Designing a helical minibinder against FliW

The surface covered by this binder lay mostly on the loops of FliW, a flagellar assembly factor from Peptococcaceae. It included an acidic stretch around Glu39 and Asp43, a loop running from Ile98 to Thr106, and a segment around Phe140. Met42, Phe45, Trp47, Leu59 and Phe66 added nonpolar surface.

The target sequence: MQVKTTNSSNLIVEQENIIAFPTGIPGFEELKRFMLLPEEDMDAFYWLQSVDEPAVAFLATNPFIFFPGYSFDLPDEEIKNLDIQNPEEILVVNIISIPRNRVTETTANLVGPIVINTRLKQAKQVILTGTSYSTKHLLFTGAAKKETSVAQGKGETKC

The starting binder, 86 residues long: MNEEAKEKLAKALKELGDIFKEFTEEIKEINAEFETDEEYLSVAKKIEKKANEVIEKIDDEKISEKLERAVVKFLYRLYQYYKKKK

Backbone model:
Amino acid sequence: MQVKTTNSSNLIVEQENIIAFPTGIPGFEELKRFMLLPEEDMDAFYWLQSVDEPAVAFLATNPFIFFPGYSFDLPDEEIKNLDIQNPEEILVVNIISIPRNRVTETTANLVGPIVINTRLKQAKQVILTGTSYSTKHLLFTGAAKKETSVAQGKGETKC
Amino acid sequence: MNEEAKEKLAKALKELGDIFKEFTEEIKEINAEFETDEEYLSVAKKIEKKANEVIEKIDDEKISEKLERAVVKFLYRLYQYYKKKK
């Protein structure tokens, strides 16, 4: 299934909903429950907040706002594991990193989209293969093109 | 957050707000709707430089992170302004 857009309105309206991550997130496999919370006064930014470990949260974005050409094929295995029956059920967010003192170099991880089934409220960070996307695509002037982004320091926004 | 940390944050946010207002007024006055990514990035880097002067005075990493997010929020609003001209 090729993913080129996302519908975030239903999940955002239900801000207190817990999203199950049956396999966690890479590096945080034990954390199975997150909330997707809008960043204040912004419809493009979210906190992916762990329910069970308050110190763990990831800042994330709607990638299609910053990268209009962003698209990926969701493998059949992932469609089955997430029990996606309709493309309209799919919500996509991508983790971002704000480098210290270099906010203009804020990046998005486009190779690792978080794919959410909004019907069942379950999600996985899907690691794409066979693409030129990387973990560090510049948000403000970036395009979803082959590795044209500069490698950046990362990770100050993790818990 | 203790009272001293709240006061530092509020003062720094006010300084950032003044910077954001100055750039908003300057952009509005010259009627600039950025034509290229390079033009947007040039202004964004000027904002970053001024904001860093405020943020570098802060010793508290949590406060610094909040201030940097405020700058990212402003850059996002400016980015939306830039992209809406299409």

The binder met FliW with its second and third helices. All structures and binding outcomes here came from computational prediction, and none was measured. Each mutant was built on, and compared with, the best design so far, called the parent sequence. Mutations always refer to the binder.

The first mutant was D37G, in helix 2, where the aspartate had rested against the target's Thr141. It was expected to bind about as well as the parent sequence and was not kept. Glycine only grazed the target's Thr141 and Gly142, suggesting that the original contact contributed little.

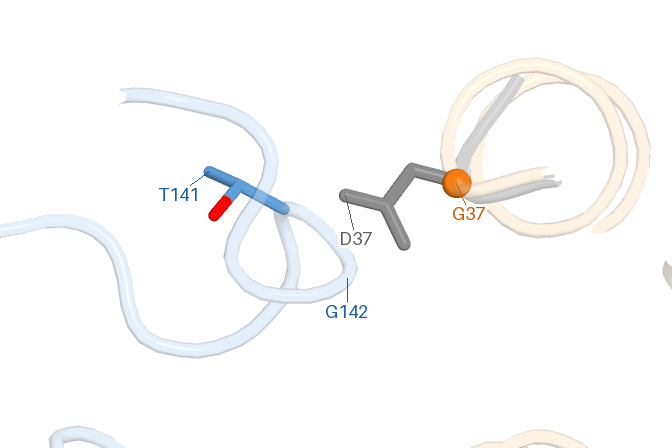
D37G beside target Thr141 and Gly142, with the old side chain in gray, the new residue in orange and target residues in blue. Here and below, any dashes link polar atoms that lie close in one sampled model; a bond that most other predictions lack is treated as absent in the text.

K85Q replaced a lysine at the end of helix 3 that had no lasting contact with FliW. Predicted binding was essentially unchanged, and the parent sequence stayed. The glutamine made no steady contact either.

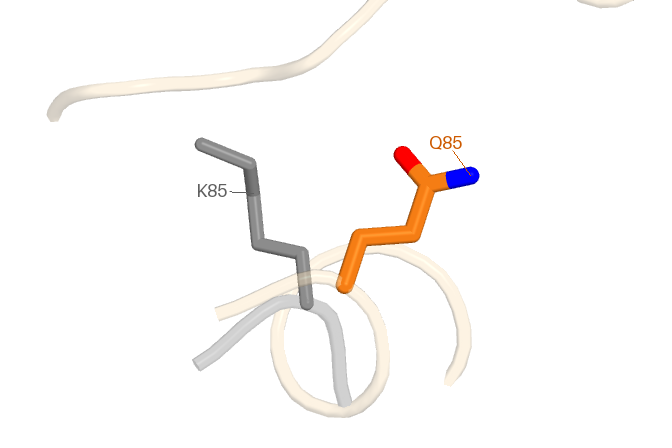
K85Q, with the old binder laid onto the new pose and no target residue near enough to draw.

E48R reversed a charge in helix 2. Glu48 had lain against the target's Arg102, Val103 and Thr104, hydrogen bonding to the backbone of the latter two and to the threonine side chain. This mutant was expected to be a far weaker binder and was discarded. It could not be placed reliably on the target. A carboxylate can accept hydrogen bonds from backbone amides, whereas arginine is a donor and would probably also be repelled by Arg102.

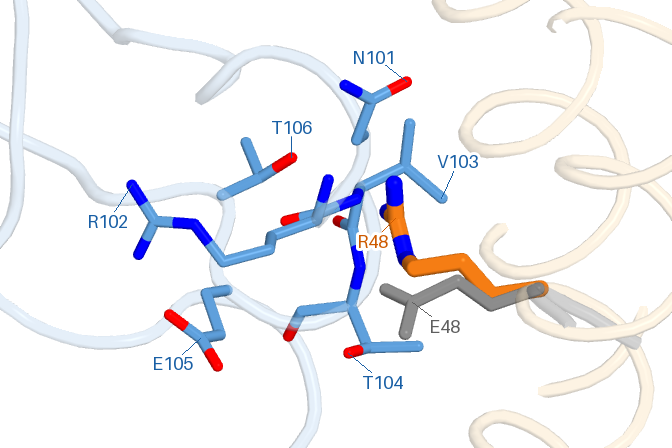
E48R laid onto the earlier design's pose, beside target residues Asn101 to Thr106.

L75F enlarged a helix 3 leucine that touched the target's Thr104 and Phe140. A weaker binder was expected, so the leucine stayed. The ring kept both neighbors and reached Val103, and the binder's Tyr40 gained a backbone hydrogen bond to target Phe140. However, the binder's Glu68 lost its hold on target Asn101 and Val103. The extra bulk may have disturbed the fit along that loop.

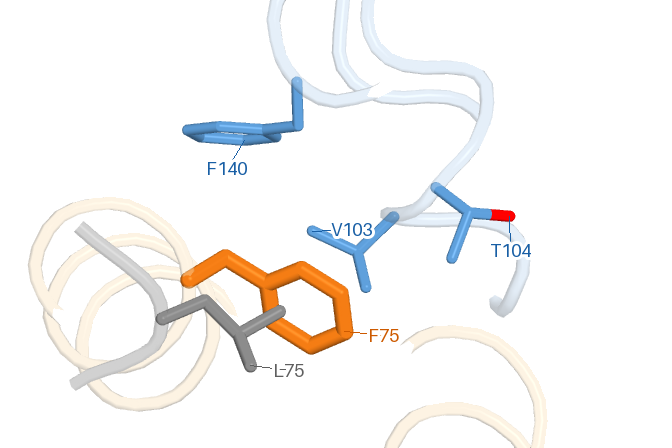
L75F among target Val103, Thr104 and Phe140.

K73F, also in helix 3, removed a lysine that lay against the target's Met42 and formed a salt bridge with its Glu39. The result was expected to be a stronger binder and became the parent sequence. Phenylalanine still touched both residues and extended to the target's Phe45 and Leu59. Covering this nonpolar patch was probably worth more than the salt bridge, since exposed charge pairs compete with water.

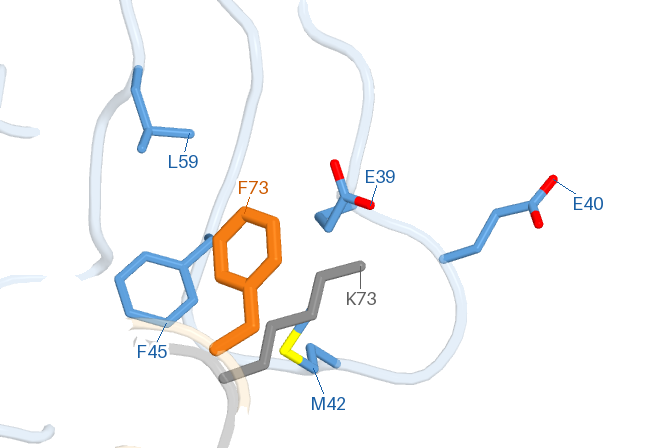
K73F with target Glu39, Met42, Phe45 and Leu59.

Next came K45L/E68K/L75W. Lys45 had only brushed the target's Thr104, Glu68 had touched its Arg100 and Val103 and hydrogen bonded to the Asn101 backbone, and Leu75 had met Thr104 and Phe140. The prediction was for a much weaker binder, which was dropped. No dependable binding arrangement emerged. Lysine beside Arg100 and a bulky tryptophan at 75 were both plausible causes, but their effects could not be separated.

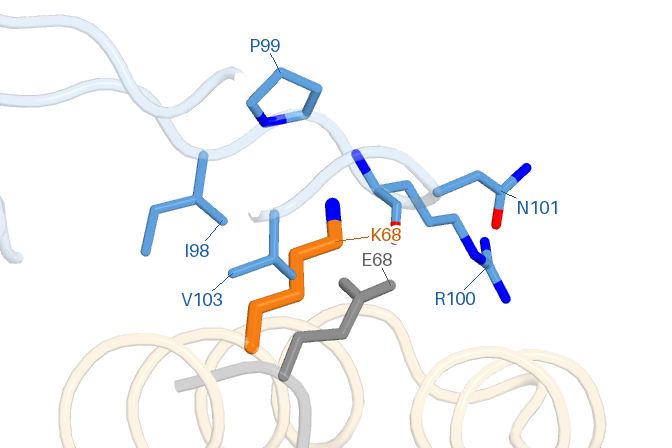
E68K near target Ile98, Pro99, Arg100, Asn101 and Val103.

E48S/E65Q/F73H altered the glutamate bonded to the target's Val103 and Thr104, another glutamate that now had no steady contact, and the ring over the Met42 patch. It too was expected to be a far weaker binder and was set aside. Ser48 scarcely reached the loop, while Gln65 touched target Arg100. His73 stayed on target Met42 and hydrogen bonded to Asp43 but left Phe45 and Leu59. The binder's Asn52 also lost target Asn101. The new contacts apparently could not replace the lost hydrogen bonds and nonpolar packing.

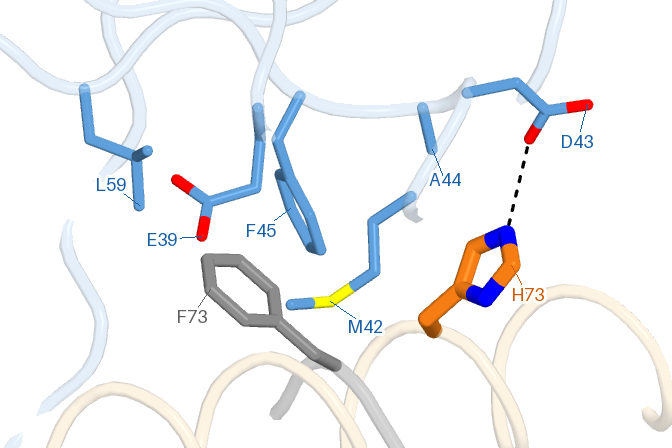
F73H with target Glu39, Met42, Asp43, Phe45 and Leu59.

D37F/E48R/E56F changed helix 2, where Asp37 now touched the target's Gly142, Glu48 held Val103 and Thr104, and Glu56 had no regular partner. Expected to be a much weaker binder, it was not retained. Its position on FliW was uncertain. E48R had done the same by itself, so little could be learned about the phenylalanines.

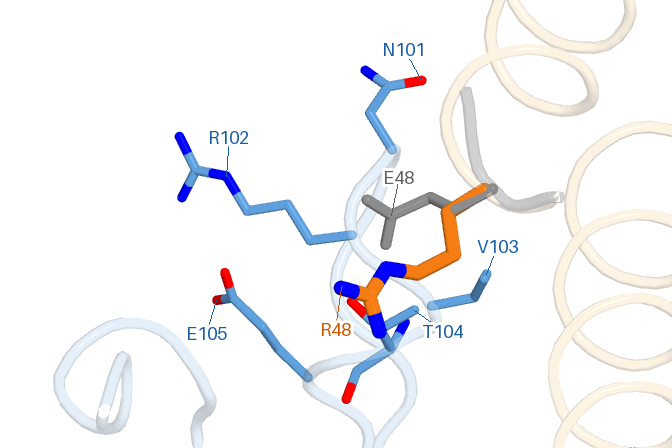
E48R laid onto the earlier design's pose, near target residues Asn101 to Glu105.

In A44S/K45E/E65N, the first two residues had only skimmed the target's Thr104, and the third had no stable contact. This was expected to be a weaker binder, and the parent sequence stood. Ser44 and Glu45 remained marginal to the interface, and Asn65 gained a hydrogen bond to target Arg100. These contacts did not explain the decline.

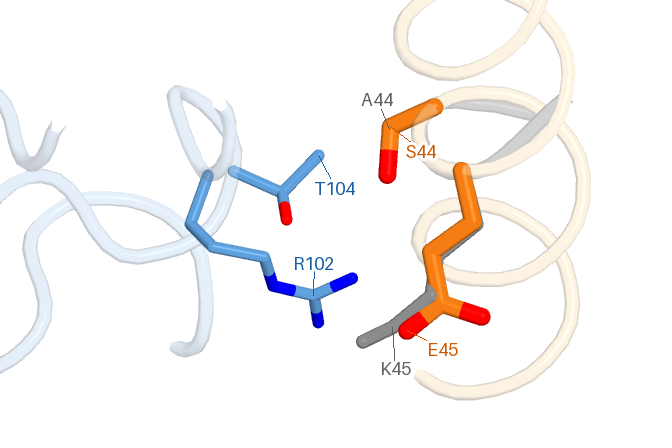
K45E and A44S near target Arg102 and Thr104.

K45Q changed only the lysine at the edge of the target's Thr104. It was expected to be neither a stronger nor a weaker binder and was not adopted. Glutamine settled more closely against Thr104, and the positive charge appeared dispensable.

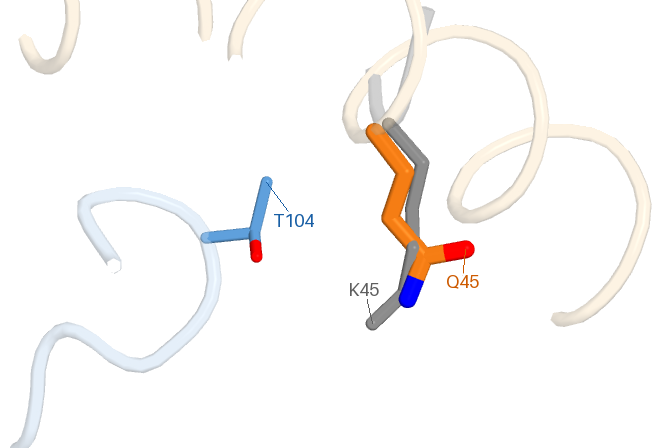
K45Q beside target Thr104.

N52Q/V72Y/F73K followed. Asn52 had hydrogen bonded to the target's Asn101 backbone, Val72 had nestled among its Phe45, Ile98, Val103 and Phe140, and Phe73 had covered the Met42 patch. A far weaker binder was expected, and it was rejected. The complex had no reliable geometry. Lysine at 73 had been compatible with the starting complex, so suspicion fell on the other mutations, particularly tyrosine in a space fitted by valine, though neither was tested alone.

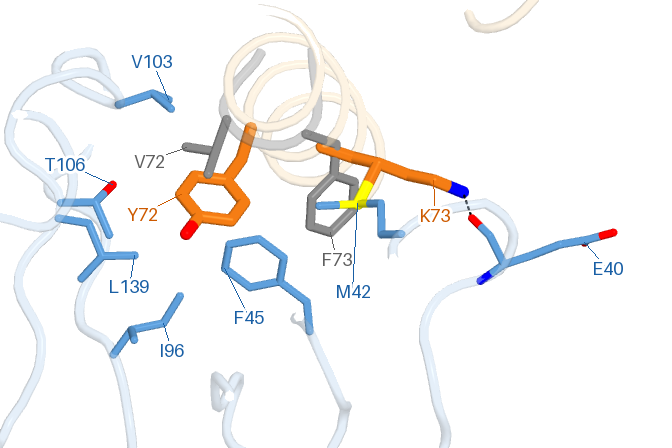
V72Y and F73K near target Met42, Phe45, Val103 and Leu139.

K28Y/R69T/K85Q combined two positions lacking steady contacts, in helices 1 and 3, with an arginine that lay across the target's Trp47, Leu59 and Ile98. This mutant was expected to be a stronger binder, and all three mutations entered the parent sequence. Thr69 touched only Trp47, while Tyr28 and Gln85 stayed clear of FliW. Elsewhere, the binder's Asp37, Lys45 and Tyr76 gained contact with target Ala143, Thr104 and Phe140, respectively. Removing a long, charged side chain from a nonpolar surface may have helped. K85Q alone had been neutral, but R69T and K28Y were never separated.

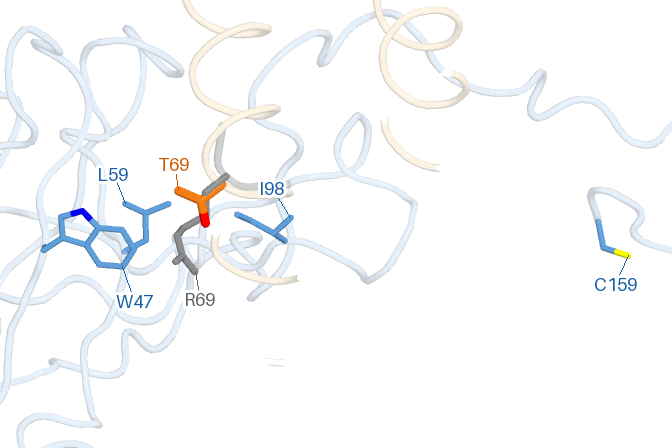
R69T with target Trp47, Leu59 and Ile98.

Y76L replaced a helix 3 tyrosine that touched the target's Met42, Ala44, Phe45, Ile65, Phe66 and Phe140 and hydrogen bonded to Asp43. The mutant was expected to be a weaker binder, so tyrosine remained. Leucine lost Ala44, Ile65 and the hydrogen bond, and the binder's Thr69 and Val72 slipped from target Trp47 and Phe45. The site seemed to suit a long ring with a polar tip.

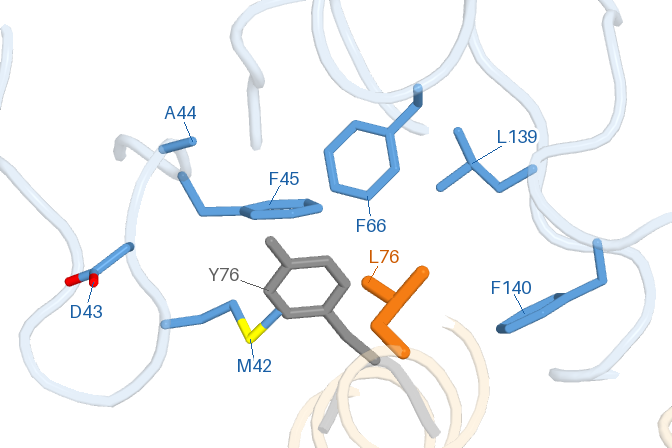
Y76L among target Met42, Asp43, Ala44, Phe45, Phe66 and Phe140.

E68D/L75I/Y76L joined that same tyrosine mutation to changes at Glu68, which held the target's Arg100, Asn101 and Val103, and Leu75, which touched its Val103, Thr104 and Phe140. This was expected to be a far weaker binder and was abandoned. The binder shifted on the target. Asp68 kept Asn101 and Val103 but lost the salt bridge to Arg100, Ile75 touched only Phe140, and Leu76 again missed Asp43. The drop exceeded that of Y76L alone, suggesting that reach or shape mattered at 68, 75 or both.

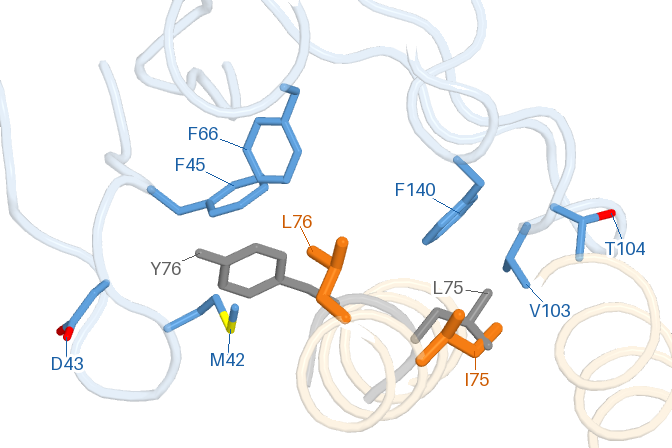
Y76L and L75I with target Met42, Phe45, Phe66, Val103, Thr104 and Phe140.

Y40F removed the hydroxyl from a helix 2 tyrosine resting on the target's Phe140 and Thr141. Expected binding stayed about level, and the parent sequence was kept. The ring held Phe140 but lost Thr141, so the hydroxyl seemed to add little.

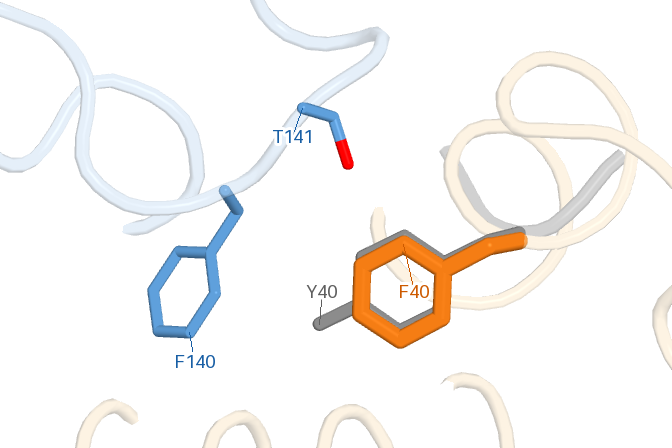
Y40F beside target Phe140 and Thr141.

Q80K changed a helix 3 glutamine that just reached the target's Asp43. This mutant was expected to be a comparable binder and was not carried forward. Lysine formed a salt bridge with Asp43, perhaps too exposed to help, while the binder's Tyr76 gained packing on Asp43 and lost it on Phe140.

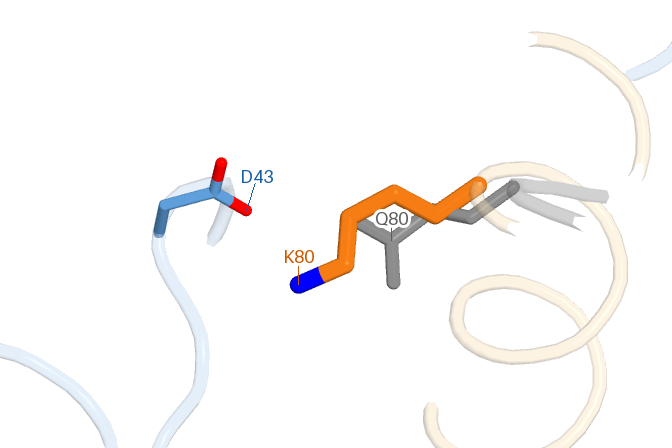
Q80K beside target Asp43.

The best design overall carried K28Y/R69T/K73F/K85Q. It was expected to be a far stronger binder than the starting design, and its interface was predicted with confidence.

Its sequence: MNEEAKEKLAKALKELGDIFKEFTEEIYEINAEFETDEEYLSVAKKIEKKANEVIEKIDDEKISEKLETAVVFFLYRLYQYYKKQK

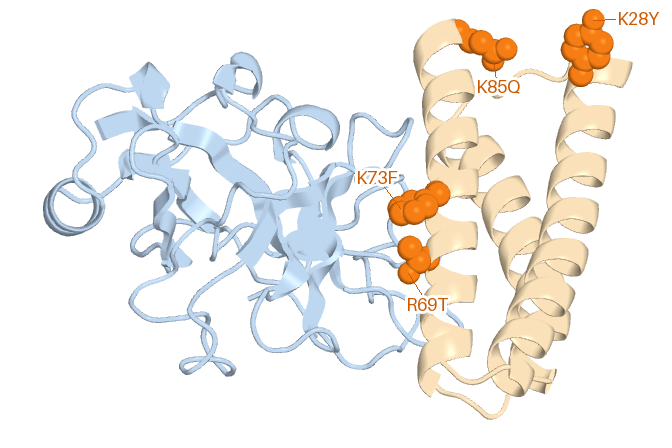
The final complex, with FliW in pale blue, the binder in pale orange and side chains differing from the start as orange spheres.

For this surface of FliW, the predictions favored a nonpolar core on the binder's third helix: Phe73 over the target's Met42, Phe45 and Leu59, Tyr76 reaching Phe66 and Asp43, and Leu75 against Val103, Thr104 and Phe140. Compact Val72 and Thr69 accompanied them, although neither was tested alone. Beside that core, the predictions favored Glu48 bonding to the target's Val103 and Thr104 and, less certainly, Glu68 and Asn52 holding the loop at Arg100 and Asn101. They argued against arginine at 48, a ring at 75 and leucine at 76, and probably against bulk at 72 or positive charge at 68. The single mutations at binder positions 37, 40, 45, 80 and 85 made little predicted difference, even when one added a salt bridge.